# Shaping a nanobody against a CopG family transcriptional regulator

The nanobody in this tutorial covers a surface of a CopG family transcriptional regulator made largely of loops, with parts of helices and strands alongside. All structures and outcomes here come from computation, and none has been measured in the laboratory.

Target sequence: MASAQQFNSPGCSCCEQYASYLRENITGDLSETVPDDIQAVKQEYGIPEDLQSCHTLVLTDYVVEGHVPVEVIARLLDENPPIDGVALPGMPSGTPGMGGEKDGSLSIYAIDGDKAGAEYTEV

Starting nanobody: QLQLVESGGGLVQAGGSLRLSCTASGSYQTMGWFRQGPGKEREFVAYINLDSGSPYYADSVKGRFTISRDNAKNTLYLQMNSLKSEDTAVYYCAAKTGTRVRSSVWGKGTRVTVSS

Folding the sequences together gives this model.
């Protein structure tokens, strides 16, 4: 099984809470890193500026940006769509690793190259 | 150099049919179709996992569109039946090798216009 790697912003408590959420819900190893330049990481993996969050999760075949629920990640890996990854922009309330209540449905976007992509699903 | 070339677009009356083709120059684990209508965001249409043969469709096209592949010609097809005016869009072929992140490849698109 390929390792999952999460790149966190410096001093980001919601990033750490998201990592804890993943460790409770996935069976593989998760590595957390605070890189010297997280913007360079996001550029390397093609995360569009308008889709960015506080952390970037890199799987073998996909990038996952932000506080994306594990059921969306599981669907992504099961369906294997022809995209580079998925993103939930920002730090919305009530998402994994965040406090509060979700305010309506939230769009999870496809990352399809360096472009803001189609809505992949709603949560 | 990985390339995807779409063809088969055109003008068709509502209720009609078209078949889109996408000829690939390499090997991929999944291929599919996206579309972008006038003034709209790009949306998913259909994709197929080339190893399992499992297809996936957007709800808006289920029962009307069929995705398939001819392995010998390395060509992906989208059979579009019972076309509606809302199907008017530029249709893009996309593919992913599945060997690393940032491995998606896109064609230049083929235009489909459905007249009412």
């Amino acid at each position: 099984m390929a390792s999952a790697q999460q790149f966190n912003s410096p001093g980001c408590s919601c990033c750490e809470q998201y990592a804890s959420y993943l460790r409770e819900n996935i069976t593989g190893d998760l590595s957390e890193t605070v890189p010297d330049d997280i913007q360079a990481v996001k550029q390397e993996y093609g995360i569009p500026e308008d889709l960015q969050s506080c952390h970037t999760l890199v799987l073998t075949d996909y990038v996952v940006e932000g506080h994306v629920p594990v059921e969306v990640i599981a669907r992504l890996l099961d369906e294997n769509p022809p995209i580079d990854g998925v993103a939930l922009p920002g730090m919305p309330s009530g998402t994994p690793g965040m406090g509060g209540e979700k305010d309506g449905s939230l769009s999870i976007y496809a990352i399809d190259g360096d472009k803001a992509g189609a809505e992949y699903t709603e949560v | 150099q990985l390339q995807l070339v779409e063809s088969g677009g055109g003008l068709v009356q509502a209720g009609g049919s078209l078949r889109l083709s996408c000829t690939a120059s390499g090997s991929y684990q999944t291929m599919g179709w996206f579309r972008q209508g006038p003034g709209k965001e790009r949306e998913f249409v259909a994709y197929i996992n080339l190893d399992s043969g499992s297809p996936y469709y957007a709800d808006s096209v289920k029962g009307r569109f069929t995705i398939s592949r001819d392995n010998a010609k390395n060509t992906l097809y989208l059979q579009m039946n019972s076309l509606k005016s809302e199907d008017t869009a530029v249709y893009y072929c996309a593919a992913k090798t599945g060997t690393r992140v940032r491995s998606s490849v896109w064609g230049k698109g083929t235009r489909v216009t459905v007249s009412s």

Residues are numbered sequentially along each chain, not by an antibody scheme. Each trial edits the parent sequence, meaning the best design so far, and is compared with it.

## 1. Y47→I/S103→F

The starting binder has no reliable placement on the target, so its Y47 and S103 have no known partners. Does making both more hydrophobic help?

Result: The variant comes out behind in the prediction. It cannot be placed reliably either, so contacts offer no explanation.

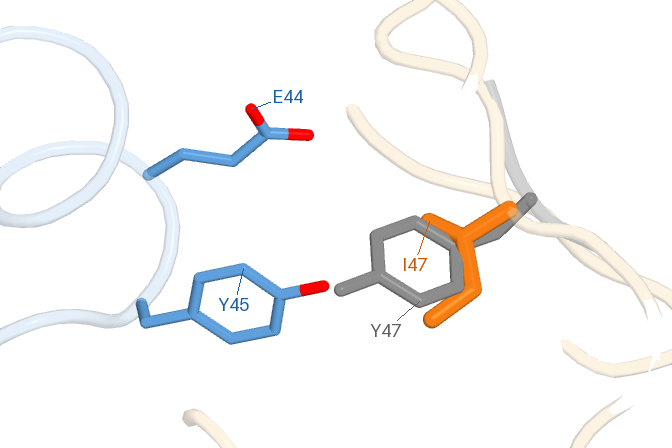
Y47→I, with the old binder overlaid on the new pose, shows the old side chain in gray, the new in orange, and target E44 and Y45 in blue. Each close-up shows one of several predicted models, with close polar atoms joined by dashes; a bond that most other predictions lack is treated as absent in the text.

## 2. T99→G

Binder T99 also has no dependable contacts. What happens when its side chain is removed?

Result: Computed binding goes up, and the edit is kept. The binder now takes a defined position, with the G99 backbone hydrogen-bonded to target D61. Glycine may allow a loop shape that branched threonine resists.

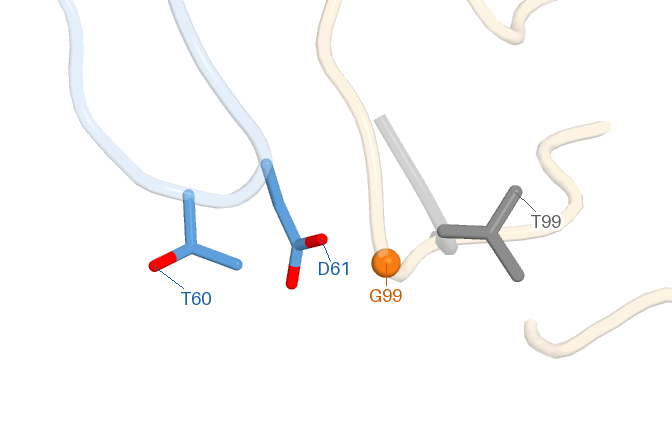
T99→G is shown beside target T60 and D61.

## 3. R100→N

Binder R100 hydrogen-bonds through its backbone to target D61 and to the backbone of target T60. How does the shorter, neutral asparagine fare?

Result: Predicted binding is about the same, and the parent sequence stays. The D61 bond remains and the T60 bond goes, while binder R42 gains a salt bridge and hydrogen bond to target D112. The side chain of binder R100 probably contributes little.

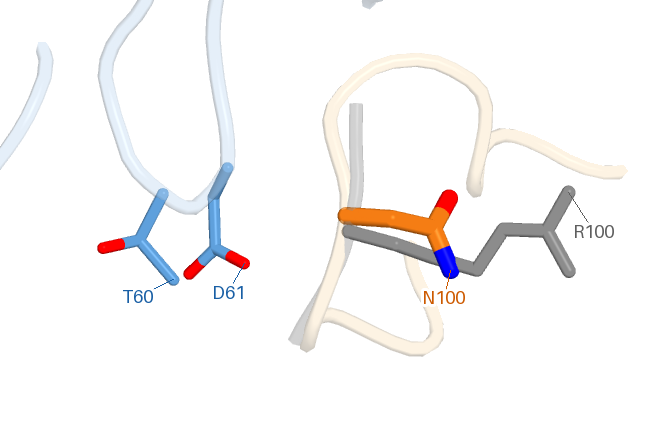
R100→N appears with target T60 and D61.

## 4. T30→I/S104→N

Binder T30 hydrogen-bonds to target N80 and rests against P81 and P82, while binder S104 hydrogen-bonds to target D84 through both backbone and side chain. What follows from enlarging both?

Result: Computed binding goes down sharply, and the binder's position becomes uncertain. Losing the threonine hydroxyl or crowding position 104 could be responsible.

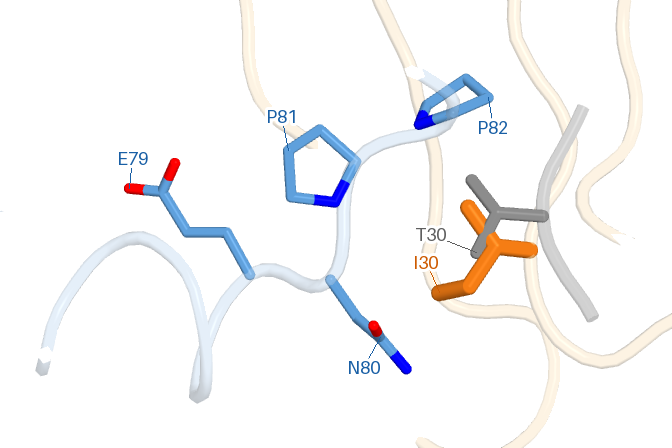
T30→I is drawn with target E79, N80, P81 and P82.

## 5. D51→N/S104→A

Binder D51 has no consistent partner, and binder S104 bonds to target D84. What if the first loses its charge and the second its hydroxyl?

Result: This is a better predicted binder, and both edits carry forward. Binder N51 still has no regular contact. A104 keeps the backbone bond to target D84 and lies against I83, while binder A94 meets target P82. A methyl group plausibly suits the nonpolar I83, although neither edit is tested alone.

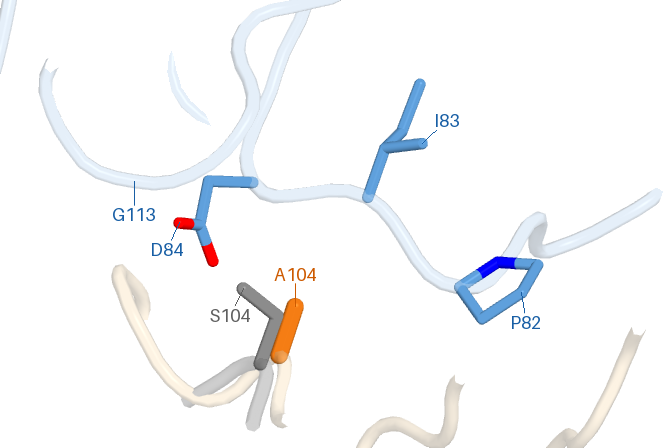
S104→A sits among target P82, I83, D84 and G113.

## 6. N49→E/R100→Y

Binder N49 only grazes target D78, E79 and N80, and the backbone of binder R100 bonds to target T60 and D61. Do an acid and an aromatic ring suit these places?

Result: The predicted effect is negative. Binder E49 contacts target N80, and Y100 keeps the D61 bond but not the T60 bond. Despite gains elsewhere, binder V101 leaves target V63 and binder S103 loses its bond to target D84. Repulsion between the new glutamate and nearby target acids may contribute.

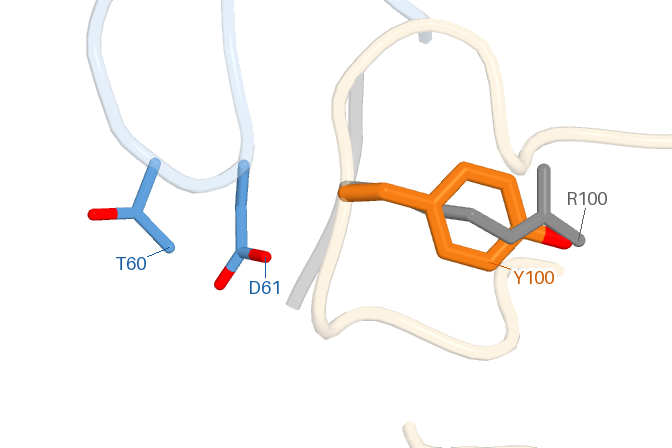
R100→Y is shown near target T60 and D61.

## 7. V101→M/A104→L

Binder V101 nestles among target Y45, D61, Y62 and V63, while binder A104 touches target I83 and bonds to D84. Is there room for longer hydrophobic side chains?

Result: The variant is predicted to bind far worse and has no trustworthy placement. One or both sites probably lack the space.

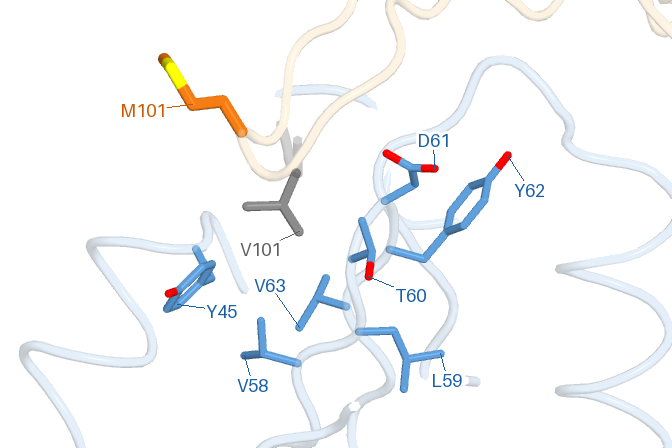
V101→M appears with target Y45 and the stretch from V58 to V63.

## 8. A94→Y/R102→K

Binder A94 touches target P82. Binder R102 lies along target E44 and Y45, bonds to the E44 backbone and forms a salt bridge with D114. What do a ring and a different positive group do?

Result: The design falls far behind in the prediction, with no settled position. Tyrosine may collide with target P82, or lysine may fail to reproduce arginine's contacts.

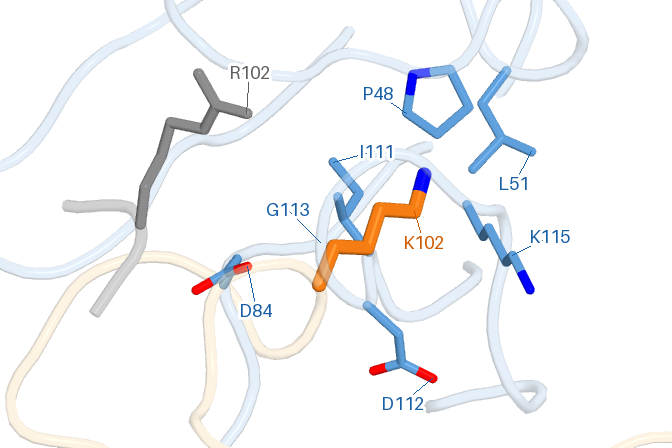
R102→K, overlaid on the earlier design's pose, is drawn with target residues including D84, D112, G113 and K115.

## 9. M31→A/G98→L

Binder M31 brushes target P82, and binder G98 scarcely reaches target D61. What comes of shrinking one and enlarging the other?

Result: The pair comes out ahead in the prediction and joins the parent sequence. Binder A31 still only brushes P82, but L98 lies against target D61 and N80. Binder R42, N49 and K96 gain polar contacts with target D112, N80 and I83 respectively, while binder R100 loses its backbone bonds. Leucine may fill unused space, though its share cannot be separated from alanine's.

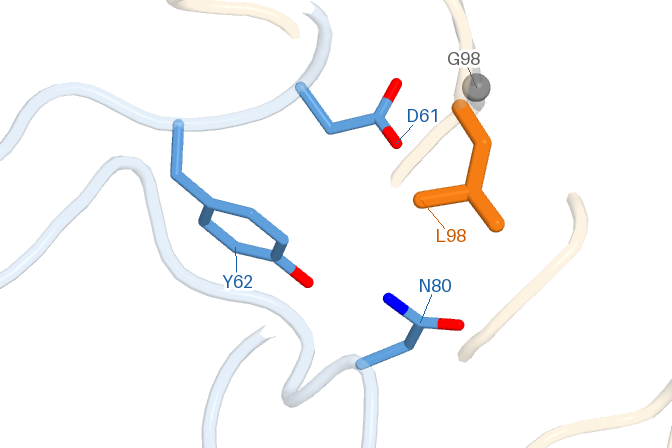
G98→L is shown with target D61, Y62 and N80.

## 10. G99→Y

Binder G99 bonds to target D61 through its backbone. How does a large aromatic side chain do here?

Result: Computed binding goes down steeply. Yet Y99 keeps that bond and touches target T60, and binder V101 gains a backbone bond to T60. These contacts do not explain the drop, though loop strain is possible.

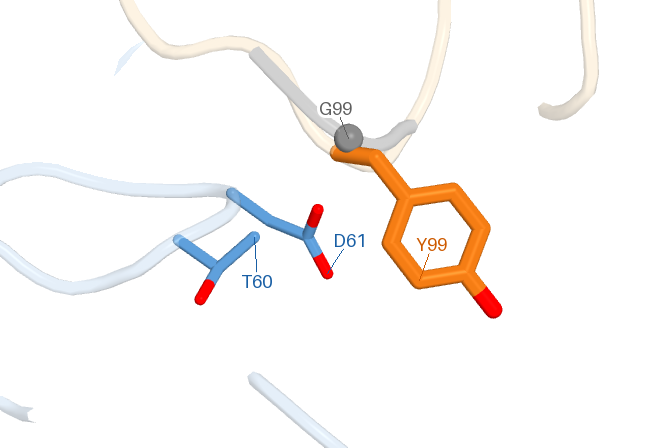
G99→Y appears beside target T60 and D61.

## 11. Y47→R/A94→M

Binder Y47 hydrogen-bonds to target E79 and covers E79, P81 and P82, the last of which binder A94 also touches. Can long, flexible side chains take over?

Result: This is a far poorer predicted binder, with no reliable arrangement on the target. Arginine may miss the ring's fit against the prolines, and methionine may crowd P82.

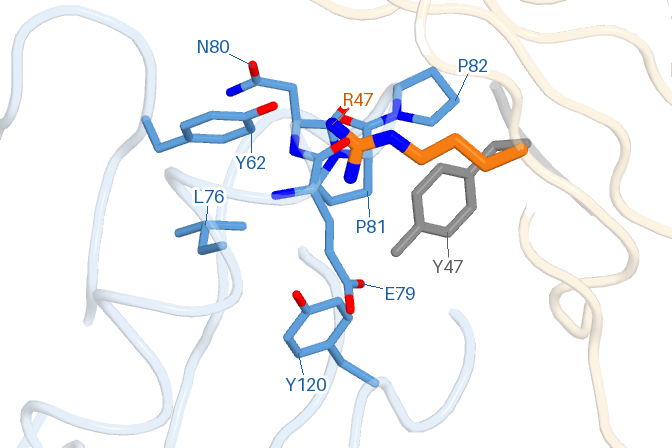
Y47→R, overlaid on the earlier design's pose, is shown with target residues including E79, N80, P81 and P82.

## 12. L98→I/G99→K

Binder L98 rests on target D61 and N80, and binder G99 bonds to that same aspartate. What about reshaping the leucine and putting a positive charge near the acid?

Result: The predicted effect is strongly negative, and the placement becomes uncertain. Branching next to the backbone at 98 or a long side chain at 99 may disturb the loop.

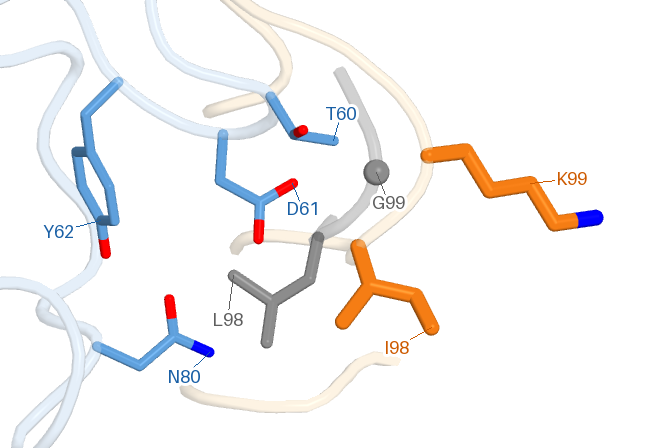
L98→I/G99→K is drawn with target T60, D61, Y62 and N80.

## 13. G32→Y

Binder G32 makes only glancing contact with target P82. Would a ring make use of that proline?

Result: The variant is predicted to bind much worse and no longer docks convincingly. Because this edit stands alone, it suggests that glycine leaves necessary room, either for the target or within the nanobody.

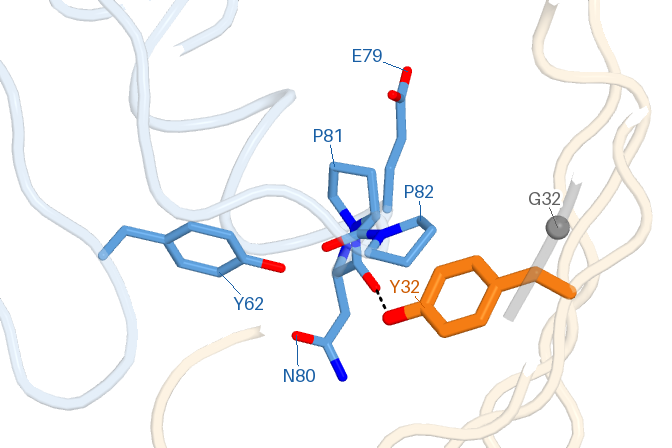
G32→Y appears with target Y62 and E79 through P82.

## 14. Y47→F/R102→Y

Binder Y47 hydrogen-bonds to target E79, while binder R102 contacts target E44 and Y45 and pairs with D114. What if one loses its hydroxyl and the other becomes aromatic?

Result: Computed binding goes down by a wide margin. F47 keeps the ring contacts without the hydrogen bond. Y102 bonds to the target backbone from E44 to G46 but forms no salt bridge. Binder V101 also leaves target Y45, and binder S103 loses its bond to target D84. Either edit could be the cause.

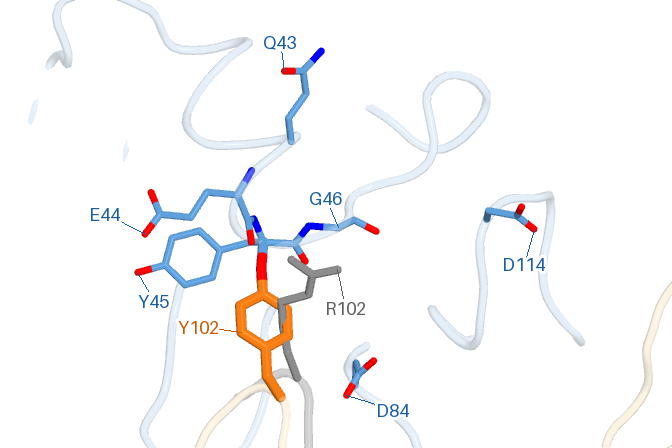
R102→Y is shown with target Q43 through G46, D84 and D114.

## 15. G32→W/R100→Y

Binder G32 skims target P82, and binder R100 now only grazes target T60 and D61. Do aromatic residues suit these lightly used positions?

Result: The design comes out far behind in the prediction and cannot be positioned reliably. Bulk at 32 is the likely problem, given trial 13, although Y100 may add to it.

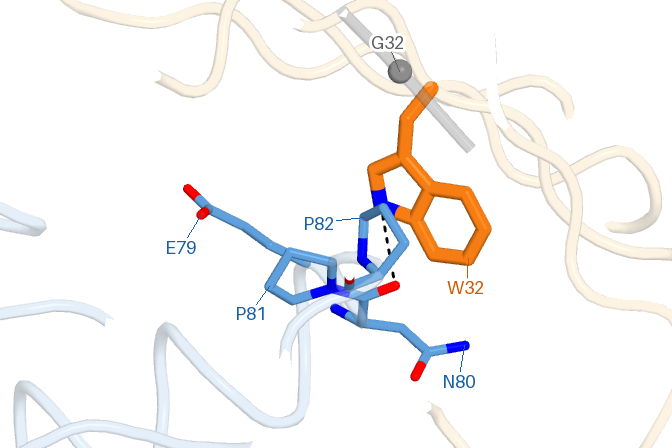
G32→W is drawn beside target E79 through P82.

## 16. Y56→R

Binder Y56 leans on target E79. Does an opposite charge change things?

Result: Predicted binding is essentially level, so the parent sequence keeps tyrosine. R56 forms a salt bridge with E79 but approaches the positive target R75, and binder K96 loses its bond to target I83. The gain and the costs may cancel.

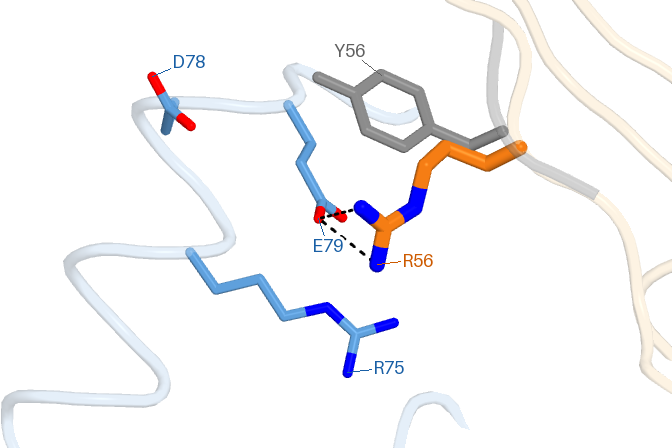
Y56→R appears with target R75, D78 and E79.

## 17. P55→M/G99→D

Binder P55 has no lasting target contact, and binder G99 bonds to target D61. What happens with methionine at the first and an acid at the second?

Result: The predicted effect is positive, and both edits are kept. M55 has no regular partner, and D99 only grazes target T60 and D61. Binder L98 now reaches target Y62, and binder V101 bonds backbone to backbone with target T60. Binder K96 loses its bond to target I83, and binder R102 its salt bridge to target D114. Aspartate, like glycine, suits tight turns and may reposition the loop, but the proline replacement could also matter.

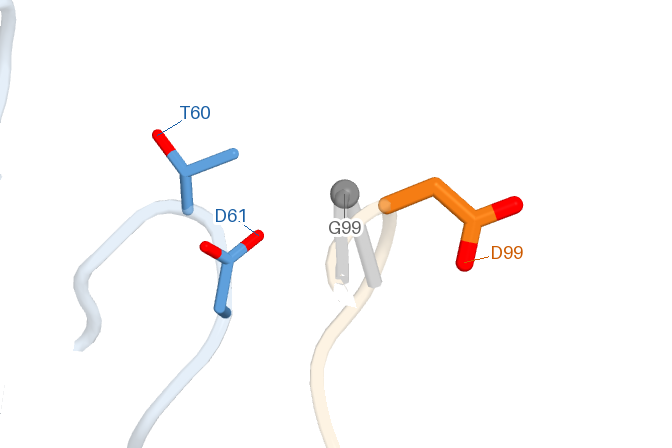
G99→D is shown near target T60 and D61.

## What this target wants from a binder

The best design comes from trial 17 and is a far better predicted binder than the start, with a confidently modelled interface. It carries M31→A/D51→N/P55→M/G98→L/T99→D/S104→A.

Final nanobody: QLQLVESGGGLVQAGGSLRLSCTASGSYQTAGWFRQGPGKEREFVAYINLNSGSMYYADSVKGRFTISRDNAKNTLYLQMNSLKSEDTAVYYCAAKTLDRVRSAVWGKGTRVTVSS

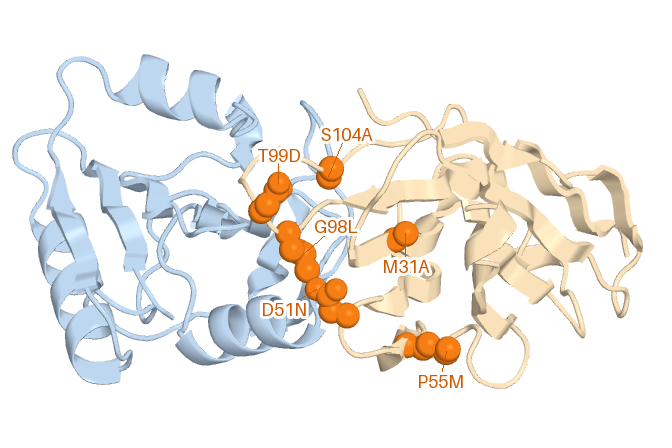
The final complex shows the target in pale blue, the binder in pale orange, and side chains that differ from the start as orange spheres.

The predictions favor a close fit around target E79 through D84. Binder T30 and Y47 offer hydroxyls to target N80 and E79 while covering the neighboring prolines. Small residues suit binder positions 32, 94 and 104, and the backbones of binder S103 and A104 hold target D84.

Along target T60 through V63, the predictions favor moderate hydrophobic side chains, leucine at binder 98 and valine at 101, with a turn-friendly glycine or aspartate at 99. Binder K96 bonds to this stretch, and binder R102 covers target E44 through G46. Binder F34 and F44 cover target I83 and A118, while binder R42 and W106 engage target D112, though no trial tests these or K96.

The predictions disfavor rings at binder 32 and 99 most directly. Paired edits also caution against enlarging 94, 101 or 104 and against replacing T30, Y47 or R102. Although the site is rich in acids, adding positive charge brings no predicted gain in these trials, so fit and backbone hydrogen bonds appear to be the better guides.